# Side-chain replacements in a minibinder against cytochrome c

The target is a class I cytochrome c from Leadbetterella byssophila, or possibly one domain of it: MERKTKRWINLWQILICYLSLSACTSKDQIRYEQFVITGGQLYQQHCANCHGESGQGLRELYPALTESKKLEDLNYLTCIIRKGGDKMPANKELYDLDIAQISTFLKYRWAKDKTITETEDVSKIQCAN

The starting design is a 63-residue minibinder: DLRPQIYRILFLILIHIQRRILRFIKELFENGKISRREYRRLVRKVYRIFRKIDRFLYKIFLQ

Modelled complex:
């Protein structure tokens, strides 16, 4: 009985979605959105096994990320990801773009910092032996 | 210039398709149709393929 109105609502939903995409989002916002989403996928693939899906860590073995001020230190973050640390293995398979996207996601989720991490800024970092 | 807006639509469609494929693979594993090793291999392959597609779209539409 109300099926015909449901079809028209779907057309309105498509139109509203299109208008929202055209009117509300800049190139910079779209890039940021992509970095956050892709960074979250990279986190699930490479980091969540140890640090948890919610960044909670695991006792003394794997530190929590939810309270870490080090997420705002790109040099530290880049180098701990590339080289590893005490109990964290090196991540040799991750490119600088991957690290930039992970950094952007971590800042978004747990550091109250909604700025994109540029791949070029990661690429400039040289990690000590 | 509508290239960023077109990219966003394509990206969201890509993510939707990826989620459906990953859900299907998860169902195959939960129903015993594939082993745990095969499940992990397929999931990694899906992520790798979709990252390549996204990087290609990004280069065309956002650069």
């Amino acid at each position: 009985m109300e099926r015909k109105t449901k079809r028209w609502i779907n057309l309105w939903q498509i139109l509203i979605c299109y208008l929202s995409l055209s009117a509300c989002t800049s190139k910079d916002q779209i890039r940021y959105e992509q970095f956050v989403i892709t960074g979250g996928q990279l986190y699930q693939q490479h980091c969540a096994n140890c640090h948890g899906e919610s960044g909670q860590g695991l006792r003394e073995l794997y530190p929590a990320l939810t309270e870490s001020k080090k997420l705002e230190d790109l040099n530290y973050l880049t180098c701990i990801i590339r080289k590893g640390g005490d109990k964290m293995p090196a991540n040799k398979e991750l490119y600088d773009l991957d690290i930039a996207q992970i950094s952007t996601f971590l800042k978004y989720r747990w550091a109250k910092d909604k700025t994109i991490t540029e791949t070029e800024d990661v690429s400039k970092i040289q990690c000590a032996n | 210039d509508l290239r960023p807006q077109i990219y966003r639509i394509l990206f969201l469609i890509l993510i939707h398709i990826q989620r459906r494929i990953l859900r299907f693979i998860k169902e195959l594993f939960e129903n015993g149709k594939i082993s745990r090793r095969e499940y992990r291999r397929l999931v990694r392959k899906v992520y790798r393929i979709f990252r390549k597609i996204d990087r290609f779209l990004y280069k065309i539409f956002l650069q």

The site is mostly helical. The binder's first helix lies against target Ile30 and Ile37 and polar neighbors such as Glu33 and Gln34, while its second helix spans target Gln45, Asp98 and Lys27. All structures and binding effects described here are computed predictions, not measurements. Each candidate is made from, and compared with, the parent sequence, meaning the best design so far. Replacements are always in the binder.

1. F11M replaces a first-helix phenylalanine that rests against target Gln34 and Ile37. The predicted effect is strongly negative. Met11 keeps no stable contact, which suggests that a flexible hydrophobic chain cannot stand in for the broad, rigid ring.

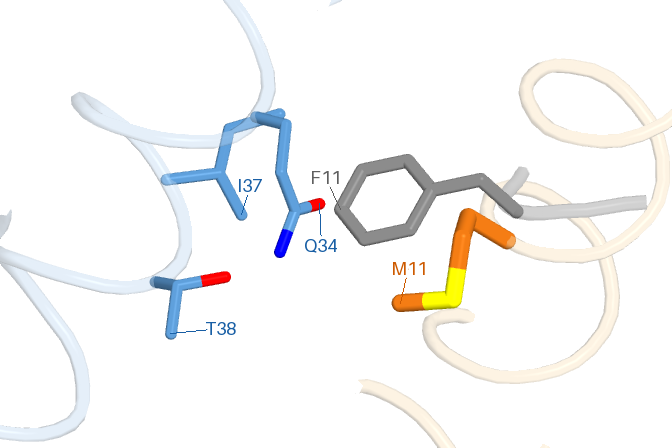
F11M is shown with the old side chain in gray, the new one in orange, and target Gln34, Ile37 and Thr38 in blue. Only one of the repeated predictions is pictured each time, with dashes for its possible hydrogen bonds; only those that persist from model to model count as bonds in the text.

2. P4K changes the proline near the start of the first helix, which touches target Lys27. This candidate scores far below the parent sequence, and the binder can no longer be placed reliably. Putting one lysine beside another may cause repulsion, and proline's rigidity may also be missed.

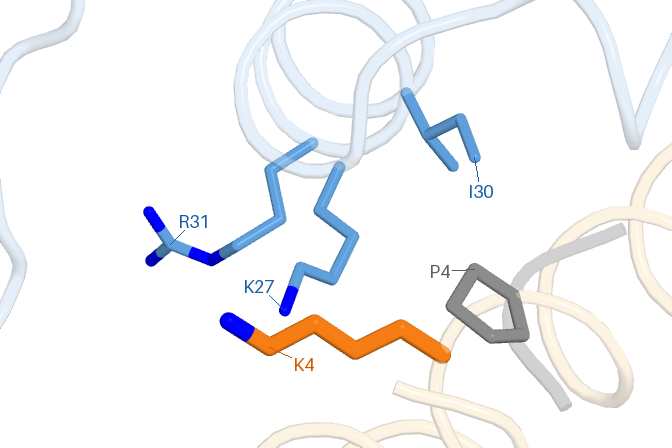
P4K is shown with target Lys27, Ile30 and Arg31.

3. Y58N removes a second-helix tyrosine that hydrogen-bonds to target Arg31 and lies against both Arg31 and Gln34. The replacement is predicted to improve binding, and this candidate becomes the parent sequence. Asn58 has no lasting contact, although binder Gln5 now touches target Ser22. The local contacts do not explain the gain.

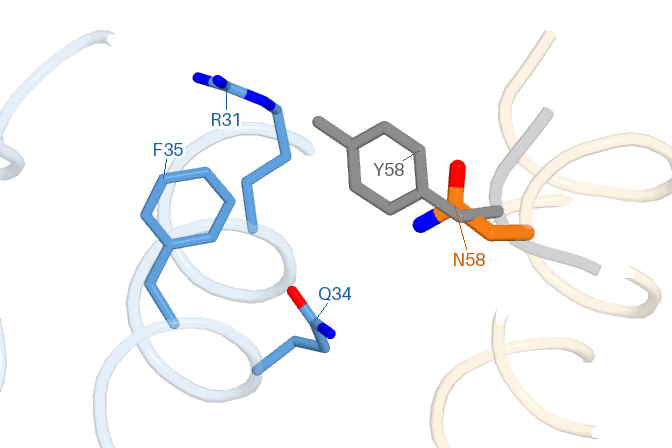
Y58N is shown with target Arg31, Gln34 and Phe35.

4. Y47S shrinks the second-helix tyrosine that lies across target Gln41 and Gln45. The change is computed to be unfavorable. Ser47 hydrogen-bonds to Gln45, but that bond probably does not repay the loss of the ring's packing.

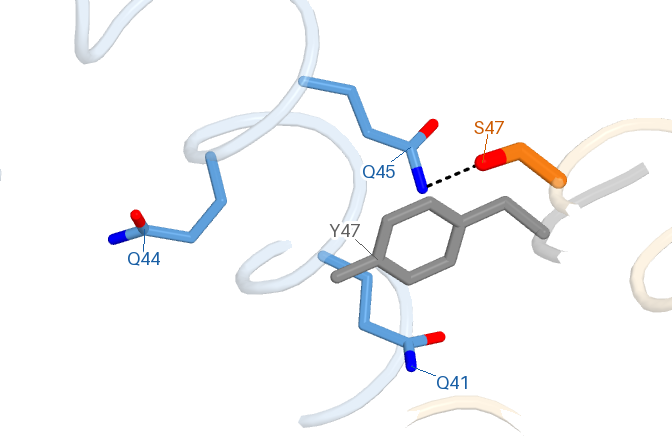
Y47S is shown with target Gln41, Gln44 and Gln45.

5. Y47T puts threonine in the same place, over target Gln41 and Gln45. The candidate scores below the parent sequence. Thr47 also bonds to Gln45, and binder Arg44 gains a salt bridge to target Glu93, but the links from binder Gln18 to target Gln41 and binder Arg55 to target Asp98 disappear. Again, a small hydroxyl side chain seems a poor substitute for a ring.

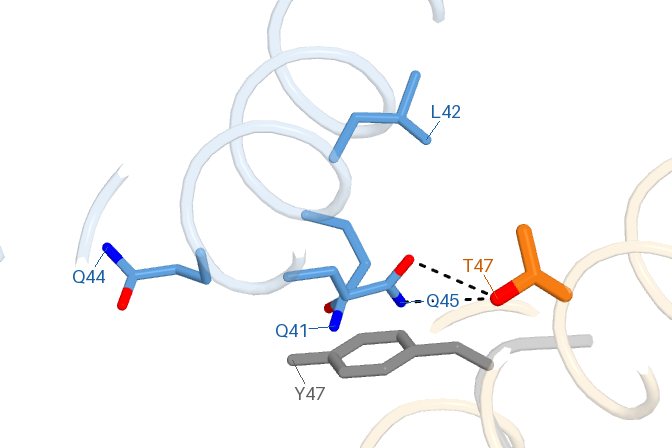
Y47T is shown with target Gln41, Leu42, Gln44 and Gln45.

6. R8N, I9E, F11A and Y47N come together. In the parent sequence, Arg8 forms a salt bridge with target Glu33 and touches Thr25 and Ile30, Ile9 meets target Ser22, Phe11 covers target Gln34 and Ile37, and Tyr47 covers target Gln41 and Gln45. The predicted effect is strongly negative, with no dependable arrangement of the complex. Losing a charge pair and two rings is a plausible cause, though their shares cannot be separated.

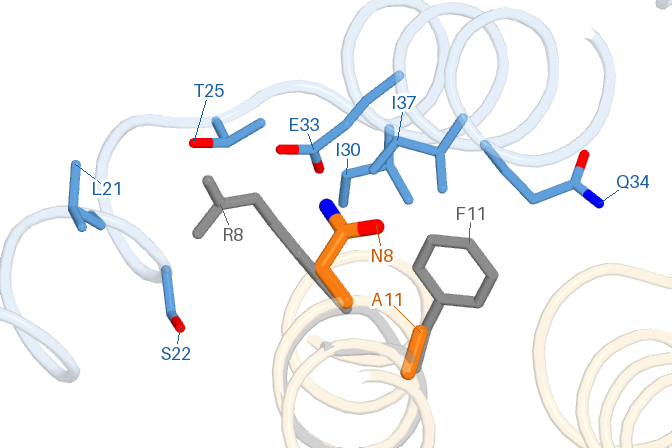
R8N and F11A are laid onto the parent's pose, near target Thr25, Ile30, Glu33, Gln34 and Ile37.

7. This candidate combines Q5N, L12V, Q18N and Y47R. Binder Gln5 touches target Ser22 and bonds to the Thr25 backbone, Leu12 grazes target Glu33 and Ile37, Gln18 bonds to target Gln41, and Tyr47 rests on target Gln41 and Gln45. The set is predicted to impair binding severely, and the binder's placement becomes uncertain. Asparagine is one carbon shorter than glutamine, so the two amides may no longer reach their partners.

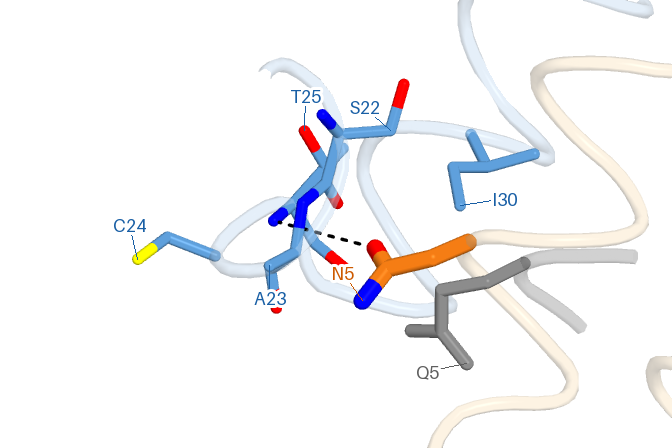
Q5N is shown with target Ser22, Thr25 and Ile30.

8. L2M, Y47H, N58Y and L62M are made together. Binder Leu2 and Asn58 have no stable partners, Tyr47 covers target Gln41 and Gln45, and the Leu62 backbone hydrogen-bonds to target Lys27. The predicted effect is positive, and all four replacements enter the parent sequence, undoing Y58N. Met62 keeps the backbone bond and adds packing against target Lys27, Ile30 and Arg31. His47 retains contact with target Gln45, Tyr58 only brushes target Arg31 and Gln34, and Met2 stays free. Methionine's flexible reach is an attractive explanation, but this candidate does not isolate it.

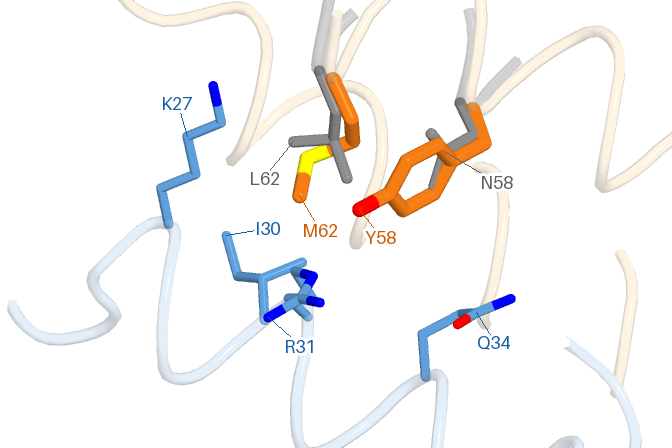
L62M and N58Y are shown with target Lys27, Ile30, Arg31 and Gln34.

9. R8Y, F11R, I15F and Q18E rewrite one face of the first helix. There Arg8 pairs with target Glu33, Phe11 and Ile15 share target Ile37, and Gln18 bonds to target Gln41. The candidate scores far below the parent sequence. The binder adopts a different pose, with Tyr8 against target Arg31, Phe35 and Leu97, Arg11 paired with target Asp98, Phe15 on target Thr38 and Leu42, and Glu18 bonded to target Gln45. These contacts look chemically reasonable, yet apparently do not make up for the original fit.

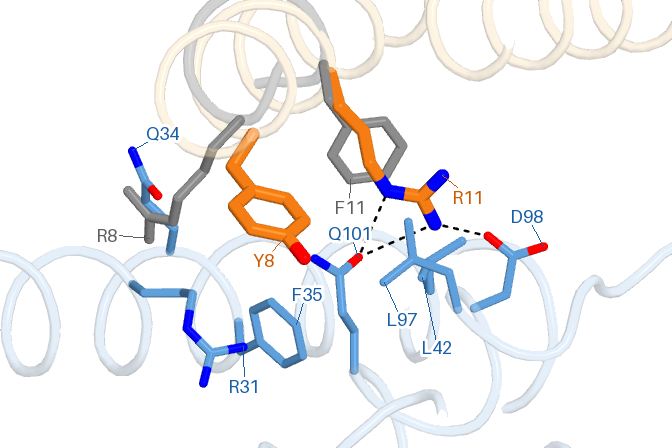
R8Y and F11R are shown near target Arg31, Phe35, Leu97 and Asp98, with the old binder laid onto the new pose.

10. The replacements here are Y7W, R8M, I9W and R55K. Binder Tyr7 lies on target Ile30 and Gln34, Ile9 now touches target Tyr18, and Arg8 and Arg55 pair with target Glu33 and Asp98, respectively. The combination is computed to be highly unfavorable and yields no trustworthy pose. Methionine cannot form the salt bridge to Glu33, and two bulky tryptophans may crowd the interface.

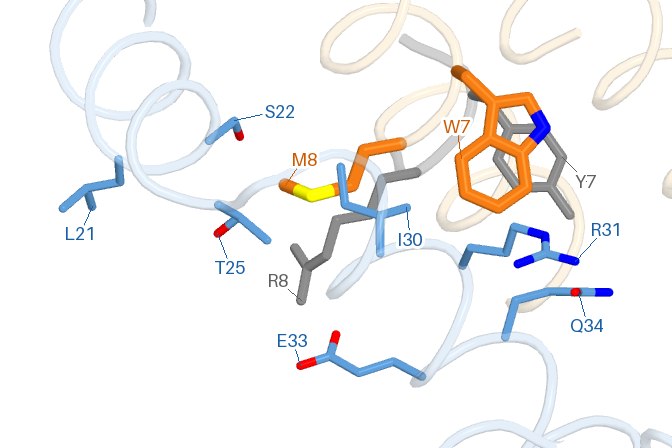
R8M and Y7W are shown with target Thr25, Ile30, Glu33 and Gln34.

11. F61L alters a phenylalanine near the end of the second helix that has no persistent contact with the target. The predicted effect is about neutral, and the parent sequence is kept. Leu61 is equally uninvolved, which probably explains why this ring is dispensable.

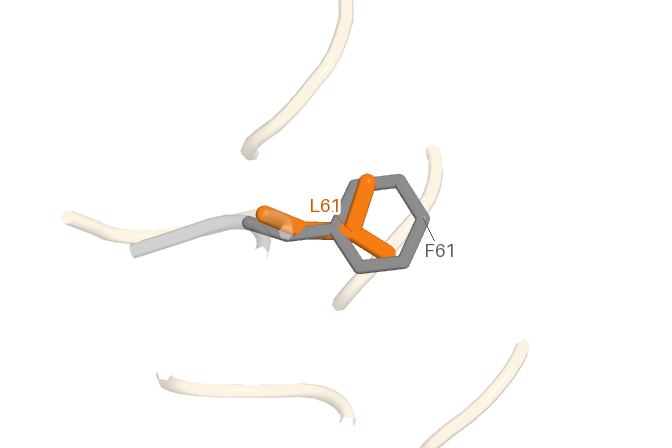
F61L is shown with no target residue close enough to draw.

12. Q5I, R8E, F11Y and I15L all fall in the first helix. Gln5 bonds to the backbone of target Thr25, Arg8 pairs with target Glu33, and Phe11 and Ile15 meet target Ile37. Together they are predicted to impair binding greatly, and no clear docking arrangement emerges. Glu8 would face another negative charge, and the Ile5 side chain cannot hydrogen-bond. Either could matter, so the two milder replacements cannot be judged separately.

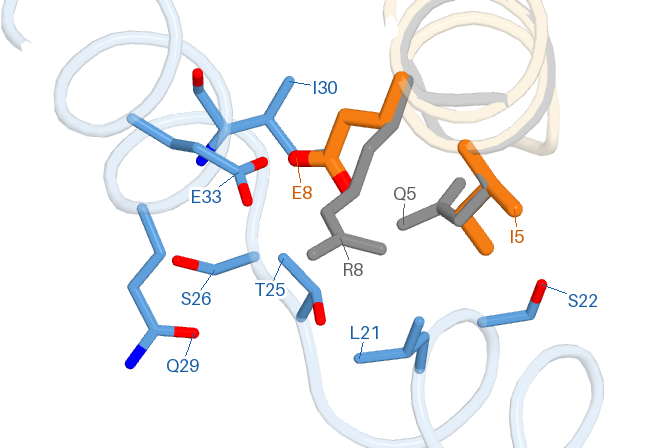
R8E and Q5I are laid onto the parent's pose, near target Ser22, Thr25, Ile30 and Glu33.

13. Q5W, I9P, L12I and D54N involve both helices. Binder Gln5 contacts target Ser22 and Thr25, Ile9 touches target Tyr18, Leu12 skims target Ile37, and Asp54 hydrogen-bonds to target Gln34. The predicted effect is strongly negative. Trp5 keeps the Thr25 bond and lies against target Ser22 and Ala23, but Pro9 hardly reaches Tyr18, and Ile12 and Asn54 lack steady partners. Binder Arg55 and Tyr58 gain some packing, while Met62 loses its packing against target Lys27. Proline within a helix disrupts backbone hydrogen bonding, which may compound the lost bond to Gln34.

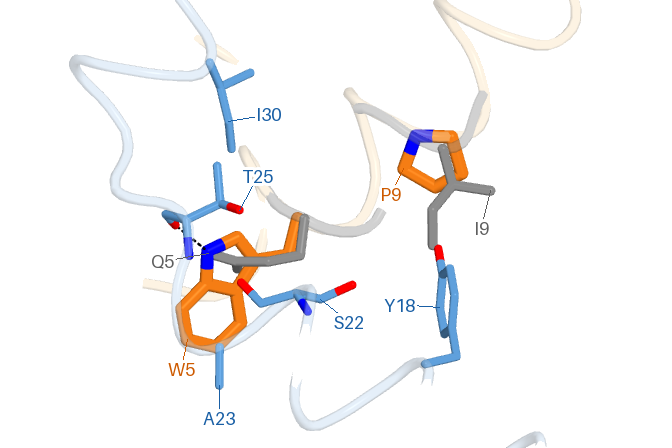
Q5W and I9P are shown with target Tyr18, Ser22, Ala23 and Thr25.

14. This candidate carries P4F, Q5H, I15V and D54E. Beforehand, Pro4 touches target Lys27, Gln5 meets target Ser22 and Thr25, Ile15 rests on target Ile37, and Asp54 bonds to target Gln34. It scores below the parent sequence. Phe4 and Val15 keep the same partners, His5 bonds to the backbone of Ser22 instead of Thr25, and Glu54 merely grazes target Thr38. The lost Gln34 bond may contribute, since conserving charge does not conserve geometry.

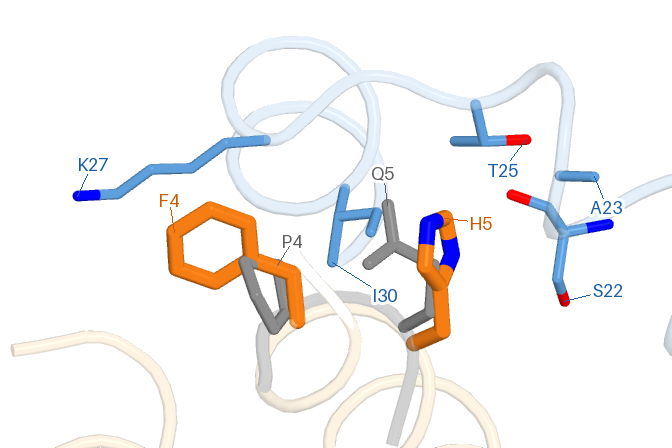
Q5H and P4F are shown with target Ser22, Thr25 and Lys27.

15. I15V, H47F, I60V and M62L are combined. Binder Ile15 touches target Ile37, His47 touches target Gln45, Ile60 has no regular partner, and Met62 spans target Lys27, Ile30 and Arg31. The set is computed to be unfavorable. Val15 keeps its contact, Phe47 covers target Gln41 and Gln45, and Val60 stays free, but Leu62 reaches only Lys27 and binder Ile9 loses target Tyr18. This fits a useful role for Met62 without proving it.

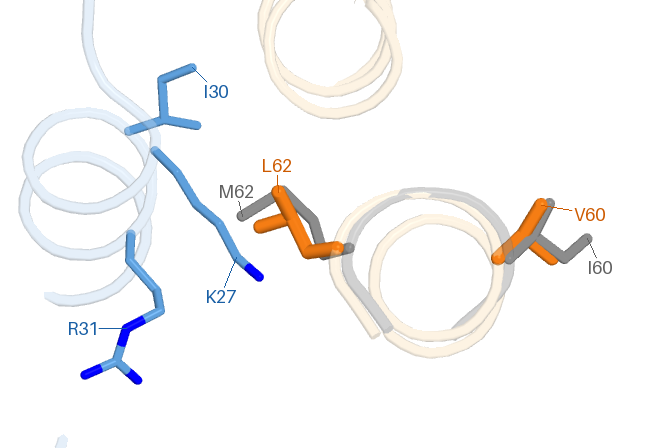
M62L and I60V are shown with target Lys27, Ile30 and Arg31.

16. R55Q neutralizes the second-helix arginine that forms a salt bridge with target Asp98. Predicted binding is essentially unchanged, so the parent sequence stays. Gln55 only brushes target Leu97. Binder Ile15, Val43 and Arg51 gain contacts with target Gln41, Gln45 and Leu97, respectively, while Pro4 loses target Lys27 and Met62 loses target Arg31. The salt bridge may be worth little, or the new packing may offset its loss.

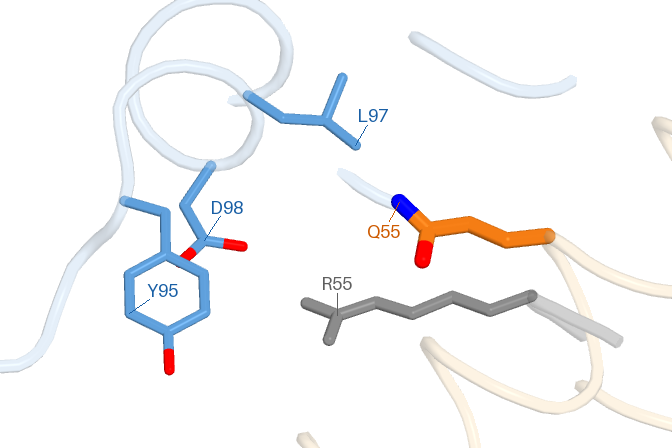
R55Q is shown with target Tyr95, Leu97 and Asp98.

The best design is candidate 8, which differs from the start by L2M, Y47H and L62M. It scores far above the starting design, and its interface is predicted with confidence. Its sequence is: DMRPQIYRILFLILIHIQRRILRFIKELFENGKISRREYRRLVRKVHRIFRKIDRFLYKIFMQ

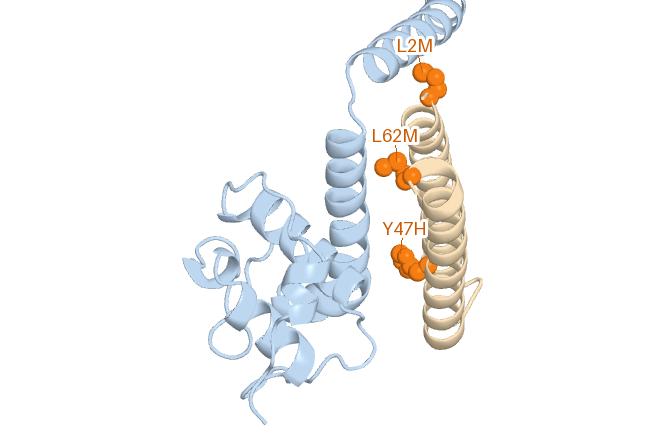
The final complex shows the target in pale blue and the binder in pale orange, with side chains that differ from the start as orange spheres.

Against this target, the predictions favor a first helix that covers target Ile30, Gln34 and Ile37 with Tyr7, Phe11 and Ile15. Single replacements give the clearest support to the Phe11 ring and to Pro4, where lysine fares badly. The favored polar contacts join binder Arg8 to target Glu33, Gln5 to the target Thr25 backbone, Gln18 to target Gln41, and Asp54 to target Gln34, although these positions are only tested in combination.

On the second helix, the predictions prefer a ring at position 47 to serine or threonine, and tentatively favor a long, flexible hydrophobic side chain at 62. Position 55 tolerates glutamine, 61 tolerates leucine, and the preference at 58 is unresolved. They argue against trading ring packing for a lone hydrogen bond, placing like charges opposite target Lys27 or Glu33, putting proline in mid-helix, or rewriting much of the first helix's contact face at once.